Client: The target is riboflavin kinase from Candidatus Roizmanbacteria, possibly one domain of it: MTTFTSHQIKGRGRARKLGYPTINLEIPENLDLKEGVYGVQFMVDEKKYLGAMHYGPSPTFNDEEKTLEVFLIDLKDKAIPETNGKTLRINILKYLREILSFKDIDKLTNQIIEDIREIISLKDD

The starting design is a 65-residue minibinder: MAKATEEQKARLRKMVARVRGKVEGKDPELLRQAEEILDNIEEIPEADFLNILRTLPALLVLGEQ

Backbone model:
Amino acid sequence: MTTFTSHQIKGRGRARKLGYPTINLEIPENLDLKEGVYGVQFMVDEKKYLGAMHYGPSPTFNDEEKTLEVFLIDLKDKAIPETNGKTLRINILKYLREILSFKDIDKLTNQIIEDIREIISLKDD
Amino acid sequence: MAKATEEQKARLRKMVARVRGKVEGKDPELLRQAEEILDNIEEIPEADFLNILRTLPALLVLGEQ
Repeated sequence: MTTFTSHQIKGRGRARKLGYPTINLEIPENLDLKEGVYGVQFMVDEKKYLGAMHYGPSPTFNDEEKTLEVFLIDLKDKAIPETNGKTLRINILKYLREILSFKDIDKLTNQIIEDIREIISLKDD
Repeated sequence: MAKATEEQKARLRKMVARVRGKVEGKDPELLRQAEEILDNIEEIPEADFLNILRTLPALLVLGEQ
């Protein structure tokens, strides 16, 4: 079981009024994870969230730089967390799959749905 | 600073239509986000495309709970 801490870094772009929260993380120097998509527990200020974590090359940009980001899923009655300047803790719950690039939007949409359903099934801590 | 391409915007419009059809007007937060995406589609940065694209499918699944 892998647990690590990190801090938020600024992403390449962000529409503040649009989209569910994605948090870009500094990659710890000693992180020993294979690239891929993971189900994670994301913790800040004693609060826990479910997330989908992407670790690897950005699928949006044609560069070789690895990114580490968490897309928060379980925000029902929870406020979007204040993460700037705080220590963030990530527990790896499950490796889901490798990072894939999709040109077909229907395939991408279905994959996102499957990922989130699988992550929600992990809610039993 | 680059905006989403015409191909990316077309893909967003298709995804919005597909997901909105699935909820048949019954998920207020999903419908609000869908409207925001369409209202702002010409101003979406290319760098935000995938995050925005993921939002409605995520809301769809959460609404199934």

What is the site like?

Consultant: It spans a largely hydrophobic helix face, neighbouring strands and loops carrying positive charges. The binder's third helix makes most of the contacts. All structures and binding outcomes here come from a computational model, and none is measured.

Client: What does the first trial, Ile52→Thr in the binder's helix 3, do?

Consultant: Predicted binding stays about the same, so the starting design remains our baseline, the best so far. Ile52 rests against the target's Leu18, which the smaller threonine only grazes, suggesting that this contact has some slack.

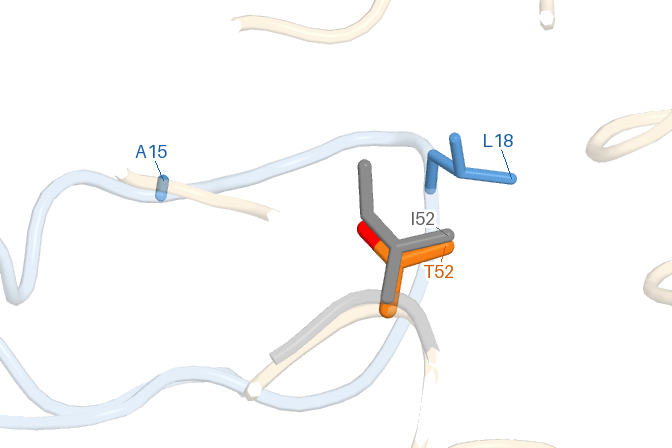
Ile52→Thr near target Ala15 and Leu18, with the old side chain gray, the new one orange and target residues blue. Here and below, any dashes link polar atoms that lie close in one sampled model; a bond that most other predictions lack is treated as absent in the text.

Client: And Asn40→Asp in helix 2?

Consultant: It is predicted to bind worse and is dropped. Asn40 skims target Leu18, whereas aspartate forms a salt bridge with target Lys17. Other contacts rearrange: some appear, but binder Ile52 loses target Leu18 and binder Arg54 loses target Phe71, which may outweigh the gains.

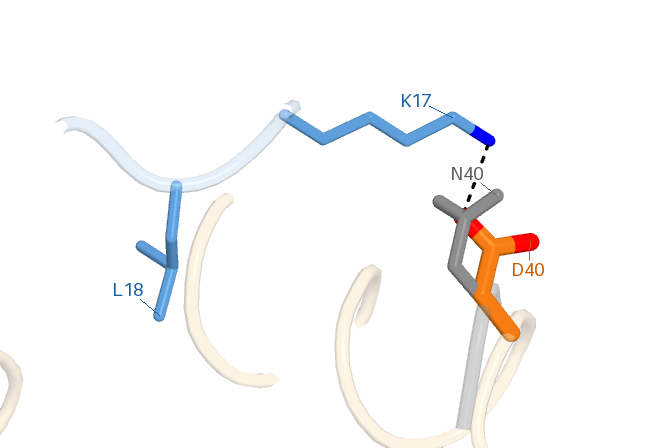
Asn40→Asp beside target Lys17 and Leu18.

Client: What about Val61→Lys in helix 3?

Consultant: That variant is predicted to bind far worse, and cannot be placed reliably on the target. Val61 nestles against target Ile113, Ile116 and Arg117. A positive charge probably suits neither the isoleucines nor the arginine.

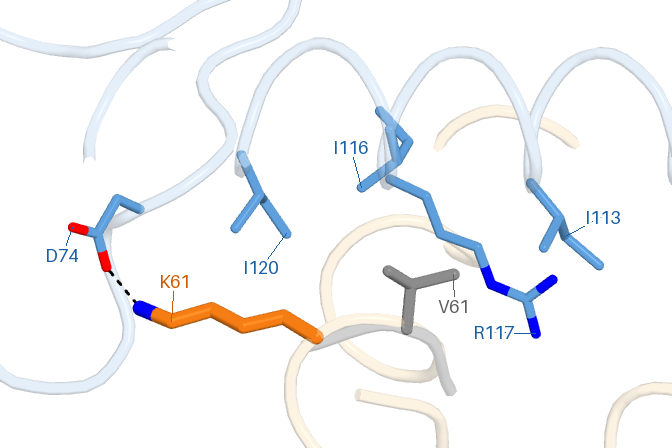
Val61→Lys among target Ile113, Ile116, Arg117 and Ile120.

Client: Arg11→Ala in helix 1, with Glu46→Arg in helix 3?

Consultant: The pair is predicted to bind better and becomes the baseline. Alanine gives up arginine's hydrogen bond to the target's Lys103 backbone but still meets target Ile105. Position 46 only brushes target Thr60 either way, while binder Leu60 gains target Ile113. Neither change can be credited alone.

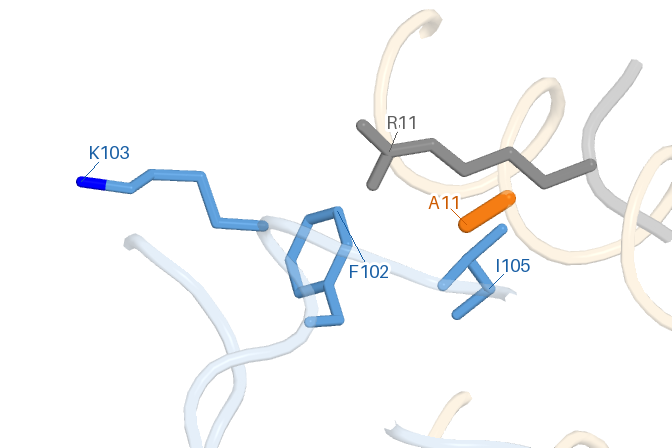
Arg11→Ala near target Phe102, Lys103 and Ile105.

Client: How about Arg18→Met in helix 1 and Leu59→Tyr in helix 3?

Consultant: The prediction is essentially level, so neither is kept. Methionine stays against target Asp106 and Thr109, without arginine's salt bridge to the aspartate. Tyrosine meets target Tyr20 as leucine does, and binder Leu53 gains target Ile112.

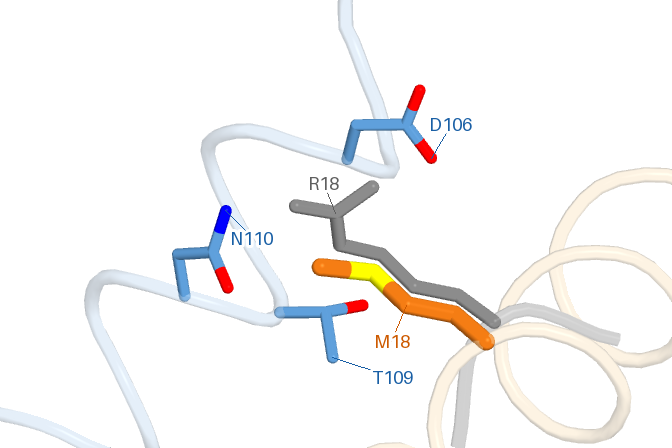
Arg18→Met near target Asp106, Thr109 and Asn110.

Client: What of Met15→Arg and Arg18→Lys in helix 1, plus Asn51→Tyr and Glu64→Asn in helix 3?

Consultant: Together they are predicted to bind far worse, with no dependable placement. In the baseline, Asn51 hydrogen-bonds to the target's Thr22 and Tyr20 backbone, while Arg18 and Glu64 pair with target Asp106 and Arg117. Bulky tyrosine may disrupt those hydrogen bonds, but any of the changes could contribute.

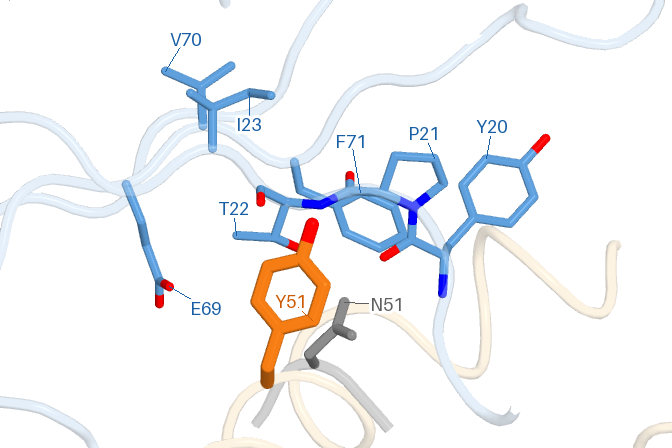
Asn51→Tyr, laid onto the earlier design's pose, near target Tyr20, Thr22 and Phe71.

Client: And Arg18→Met alone?

Consultant: This is predicted to bind better and is carried forward. The salt bridge goes, but contact with target Asp106 and Thr109 remains, and binder Leu53 and Pro57 gain target Ile112 and Ile113 respectively. Methionine may let the hydrophobic faces settle together. The comparison also suggests that Leu59→Tyr cancels the benefit in the earlier pairing.

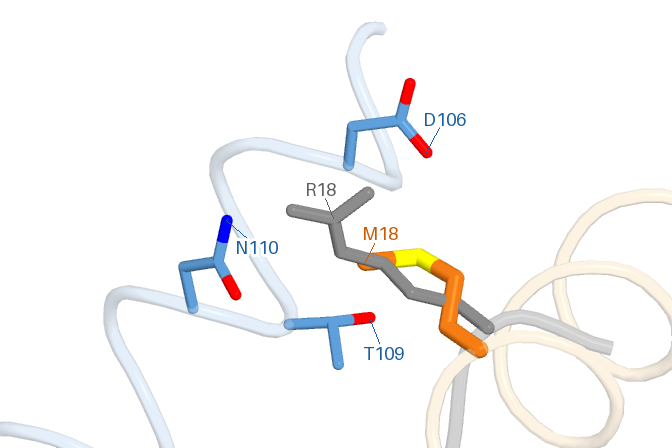
Arg18→Met beside target Asp106, Thr109 and Asn110.

Client: Lys14→Leu in helix 1, with Glu36→Tyr in helix 2?

Consultant: Predicted binding is far worse, and the binder's position becomes uncertain. Lys14 lies against target Ile105 and forms a salt bridge with target Asp106, which leucine cannot do. Glu36 touches target Leu18, where tyrosine might crowd the loop. The two effects cannot be separated.

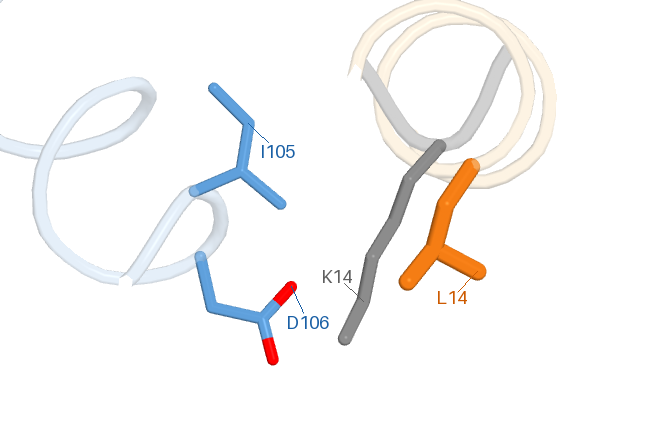
Lys14→Leu, laid onto the earlier design's pose, near target Ile105 and Asp106.

Client: What happens with Glu7→Lys in helix 1, plus Asp48→Ser, Leu50→Tyr and Val61→Ile in helix 3?

Consultant: The set is predicted to bind far worse. Tyr50 reaches target Pro59 and Ile112, but position 48 loosens from target Ala15, position 61 loses target Ile113, and Lys7 hardly reaches target Ile105. Binder Lys14 and Met18 also lose packing against the target helix, so poorer seating there is a plausible cause.

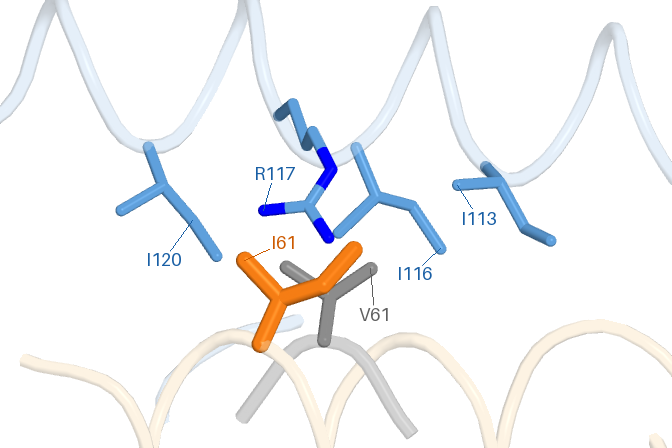
Val61→Ile among target Ile113, Ile116, Arg117 and Ile120.

Client: Met1→Tyr, at the binder's N-terminus?

Consultant: It is predicted to bind worse. Neither side chain holds a lasting target contact. Binder Pro57 loses target Ile113, while Met15 and Asn40 gain target Ile105 and Leu18, so the contacts offer no clear explanation.

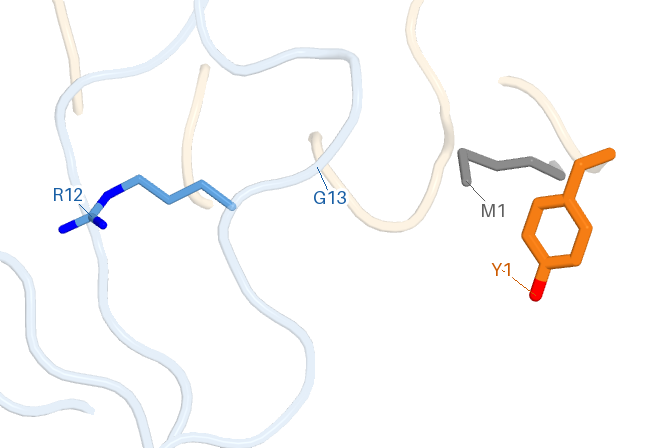
Met1→Tyr near target Arg12 and Gly13.

Client: Met18→Tyr in helix 1, with Gln33→Leu in helix 2?

Consultant: This pair is predicted to bind far worse. Tyrosine keeps target Thr109 but loses Asp106, and position 33 remains marginal. Binder Lys22 and Leu60 lose target Ile113, and Leu53 loses target Ile112. The rigid ring may wedge the helices apart, though this trial does not isolate it.

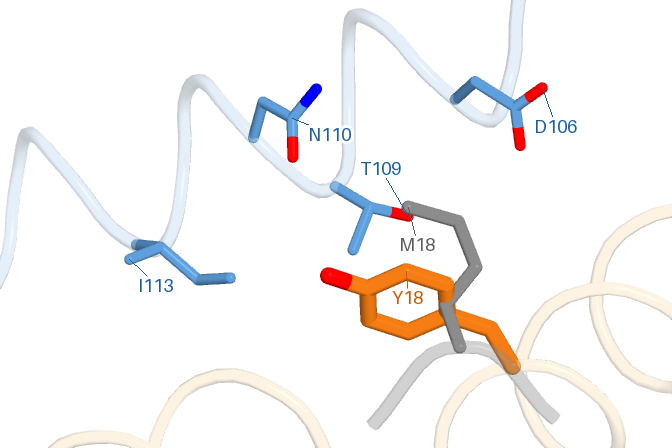
Met18→Tyr near target Asp106, Thr109 and Ile113.

Client: What about Ala2→Pro and Pro45→Tyr in loops, with Pro57→Ala and Ala58→Val in helix 3?

Consultant: The combination is predicted to bind far better and becomes the baseline. Where Ala58 meets only target Phe71, valine reaches the target's Tyr20, Phe71, Ile73 and Ile116, apparently filling a hydrophobic hollow. Ala57 keeps target Ile113 but not Ile112, and removing proline may steady the helix. Tyr45 gains target Arg14, while Pro2 makes no lasting contact.

The binder also shifts: its Ala11 and Lys14 leave target Ile105, Lys14 loses its salt bridge, and Glu7, Met15 and Asp27 engage target Ile105, Ile113 and Lys76 respectively. The credit belongs to the group.

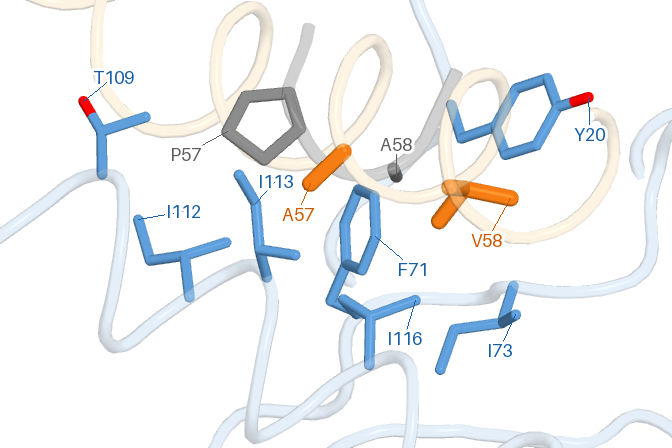
Ala58→Val and Pro57→Ala near target Tyr20, Phe71, Ile73, Ile112, Ile113 and Ile116.

Client: Then Met1→Gln and Tyr45→Glu in loops, with Arg54→Met and Leu62→Tyr in helix 3?

Consultant: They are predicted to bind about as well, so the baseline stands. Glu45 forms a salt bridge with target Arg14 as position 1 loosens from it. Met54 loses the salt bridge to target Glu69 but retains target Phe71 and Ile112, and Tyr62 adds target Ile73 and Asp74. Gains and losses may cancel.

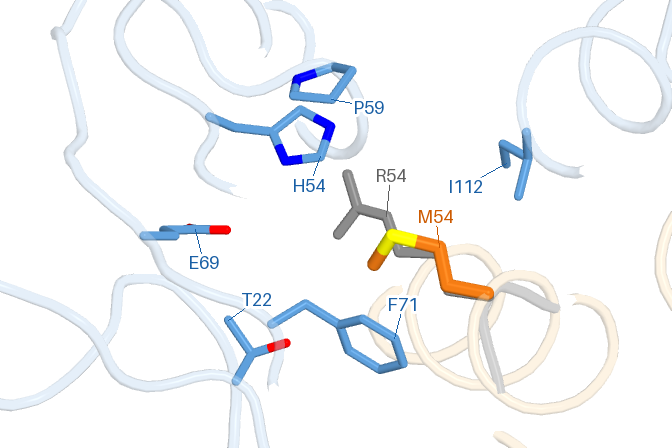
Arg54→Met near target Glu69, Phe71 and Ile112.

Client: Gln65→Ser, at the C-terminus?

Consultant: Predicted binding hardly moves, and glutamine stays. It only grazes target Ile120, so serine's lack of contact probably costs little.

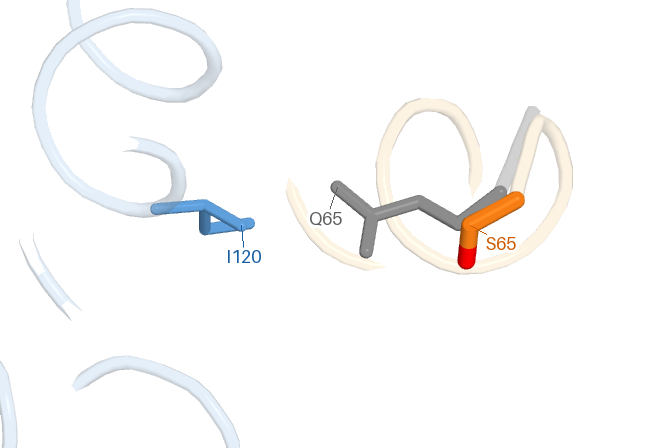
Gln65→Ser near target Ile120.

Client: Glu36→Arg in helix 2, Tyr45→Ser in the loop, and Thr55→Gly and Leu59→Ile in helix 3?

Consultant: That design is predicted to bind far worse. Thr55 sits against target Gly19 and Tyr20 and hydrogen-bonds to the latter's backbone; glycine loses that grip and tends to destabilize helices. Position 36 withdraws from target Leu18 and position 45 from target Arg14, while position 59 stays peripheral. Several losses along this target loop probably add up.

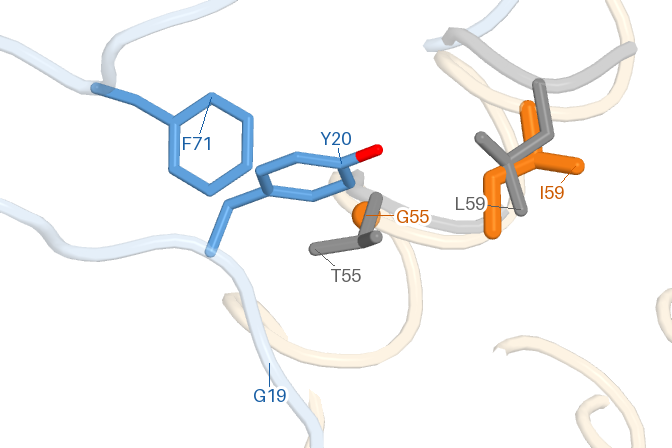
Thr55→Gly and Leu59→Ile near target Gly19, Tyr20 and Phe71.

Client: And Leu50→Gln with Glu64→Arg, both in helix 3?

Consultant: Binding is predicted to be much the same, and neither is adopted. Glutamine preserves the contact with target Leu108, and binder Ile37 gains target Leu18. Arg64 puts a like charge beside target Arg117 in place of a salt bridge, suggesting that this bridge contributes little.

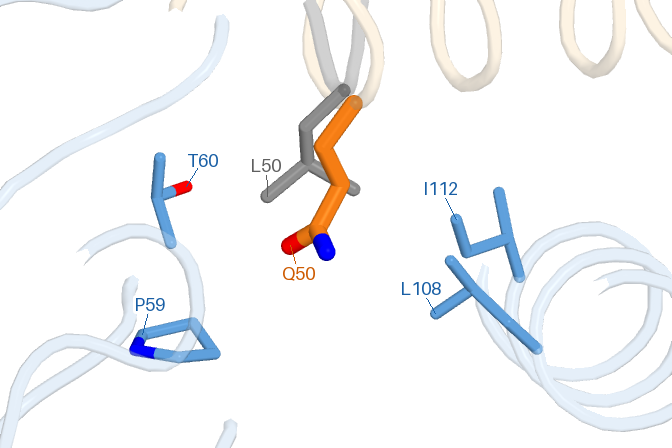
Leu50→Gln near target Pro59, Leu108 and Ile112.

Client: Which design comes out best overall?

Consultant: The one carrying Ala2→Pro, Arg11→Ala, Arg18→Met, Pro45→Tyr, Glu46→Arg, Pro57→Ala and Ala58→Val. It is predicted to bind far better than the start, with a confidently modelled interface: MPKATEEQKAALRKMVAMVRGKVEGKDPELLRQAEEILDNIEEIYRADFLNILRTLAVLLVLGEQ

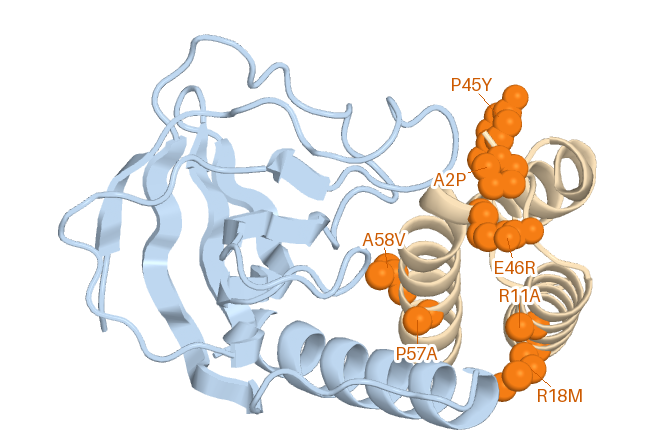
The final complex, with the target pale blue, the binder pale orange and side chains that differ from the start as orange spheres.

Client: So what does this target want from a binder?

Consultant: The predictions favor compact hydrophobic side chains along helix 3. Binder Leu53, Ala57, Leu60 and Val61 cover the target helix from Leu108 to Ile120, and Val58 fits beside the target's Tyr20, Phe71 and Ile73. They also favor keeping small hydrogen-bonding residues, Asn51 and Thr55, against the target's Tyr20 backbone, and methionine over arginine at binder position 18. The salt bridges from binder positions 54 and 64 look more negotiable, and adding one guarantees nothing.

Single changes argue against lysine at binder position 61, aspartate at 40 and tyrosine at 1. With less certainty, because they come in combinations, the predictions also discourage tyrosine at 18, 36, 51 or 59, leucine at 14 and glycine at 55.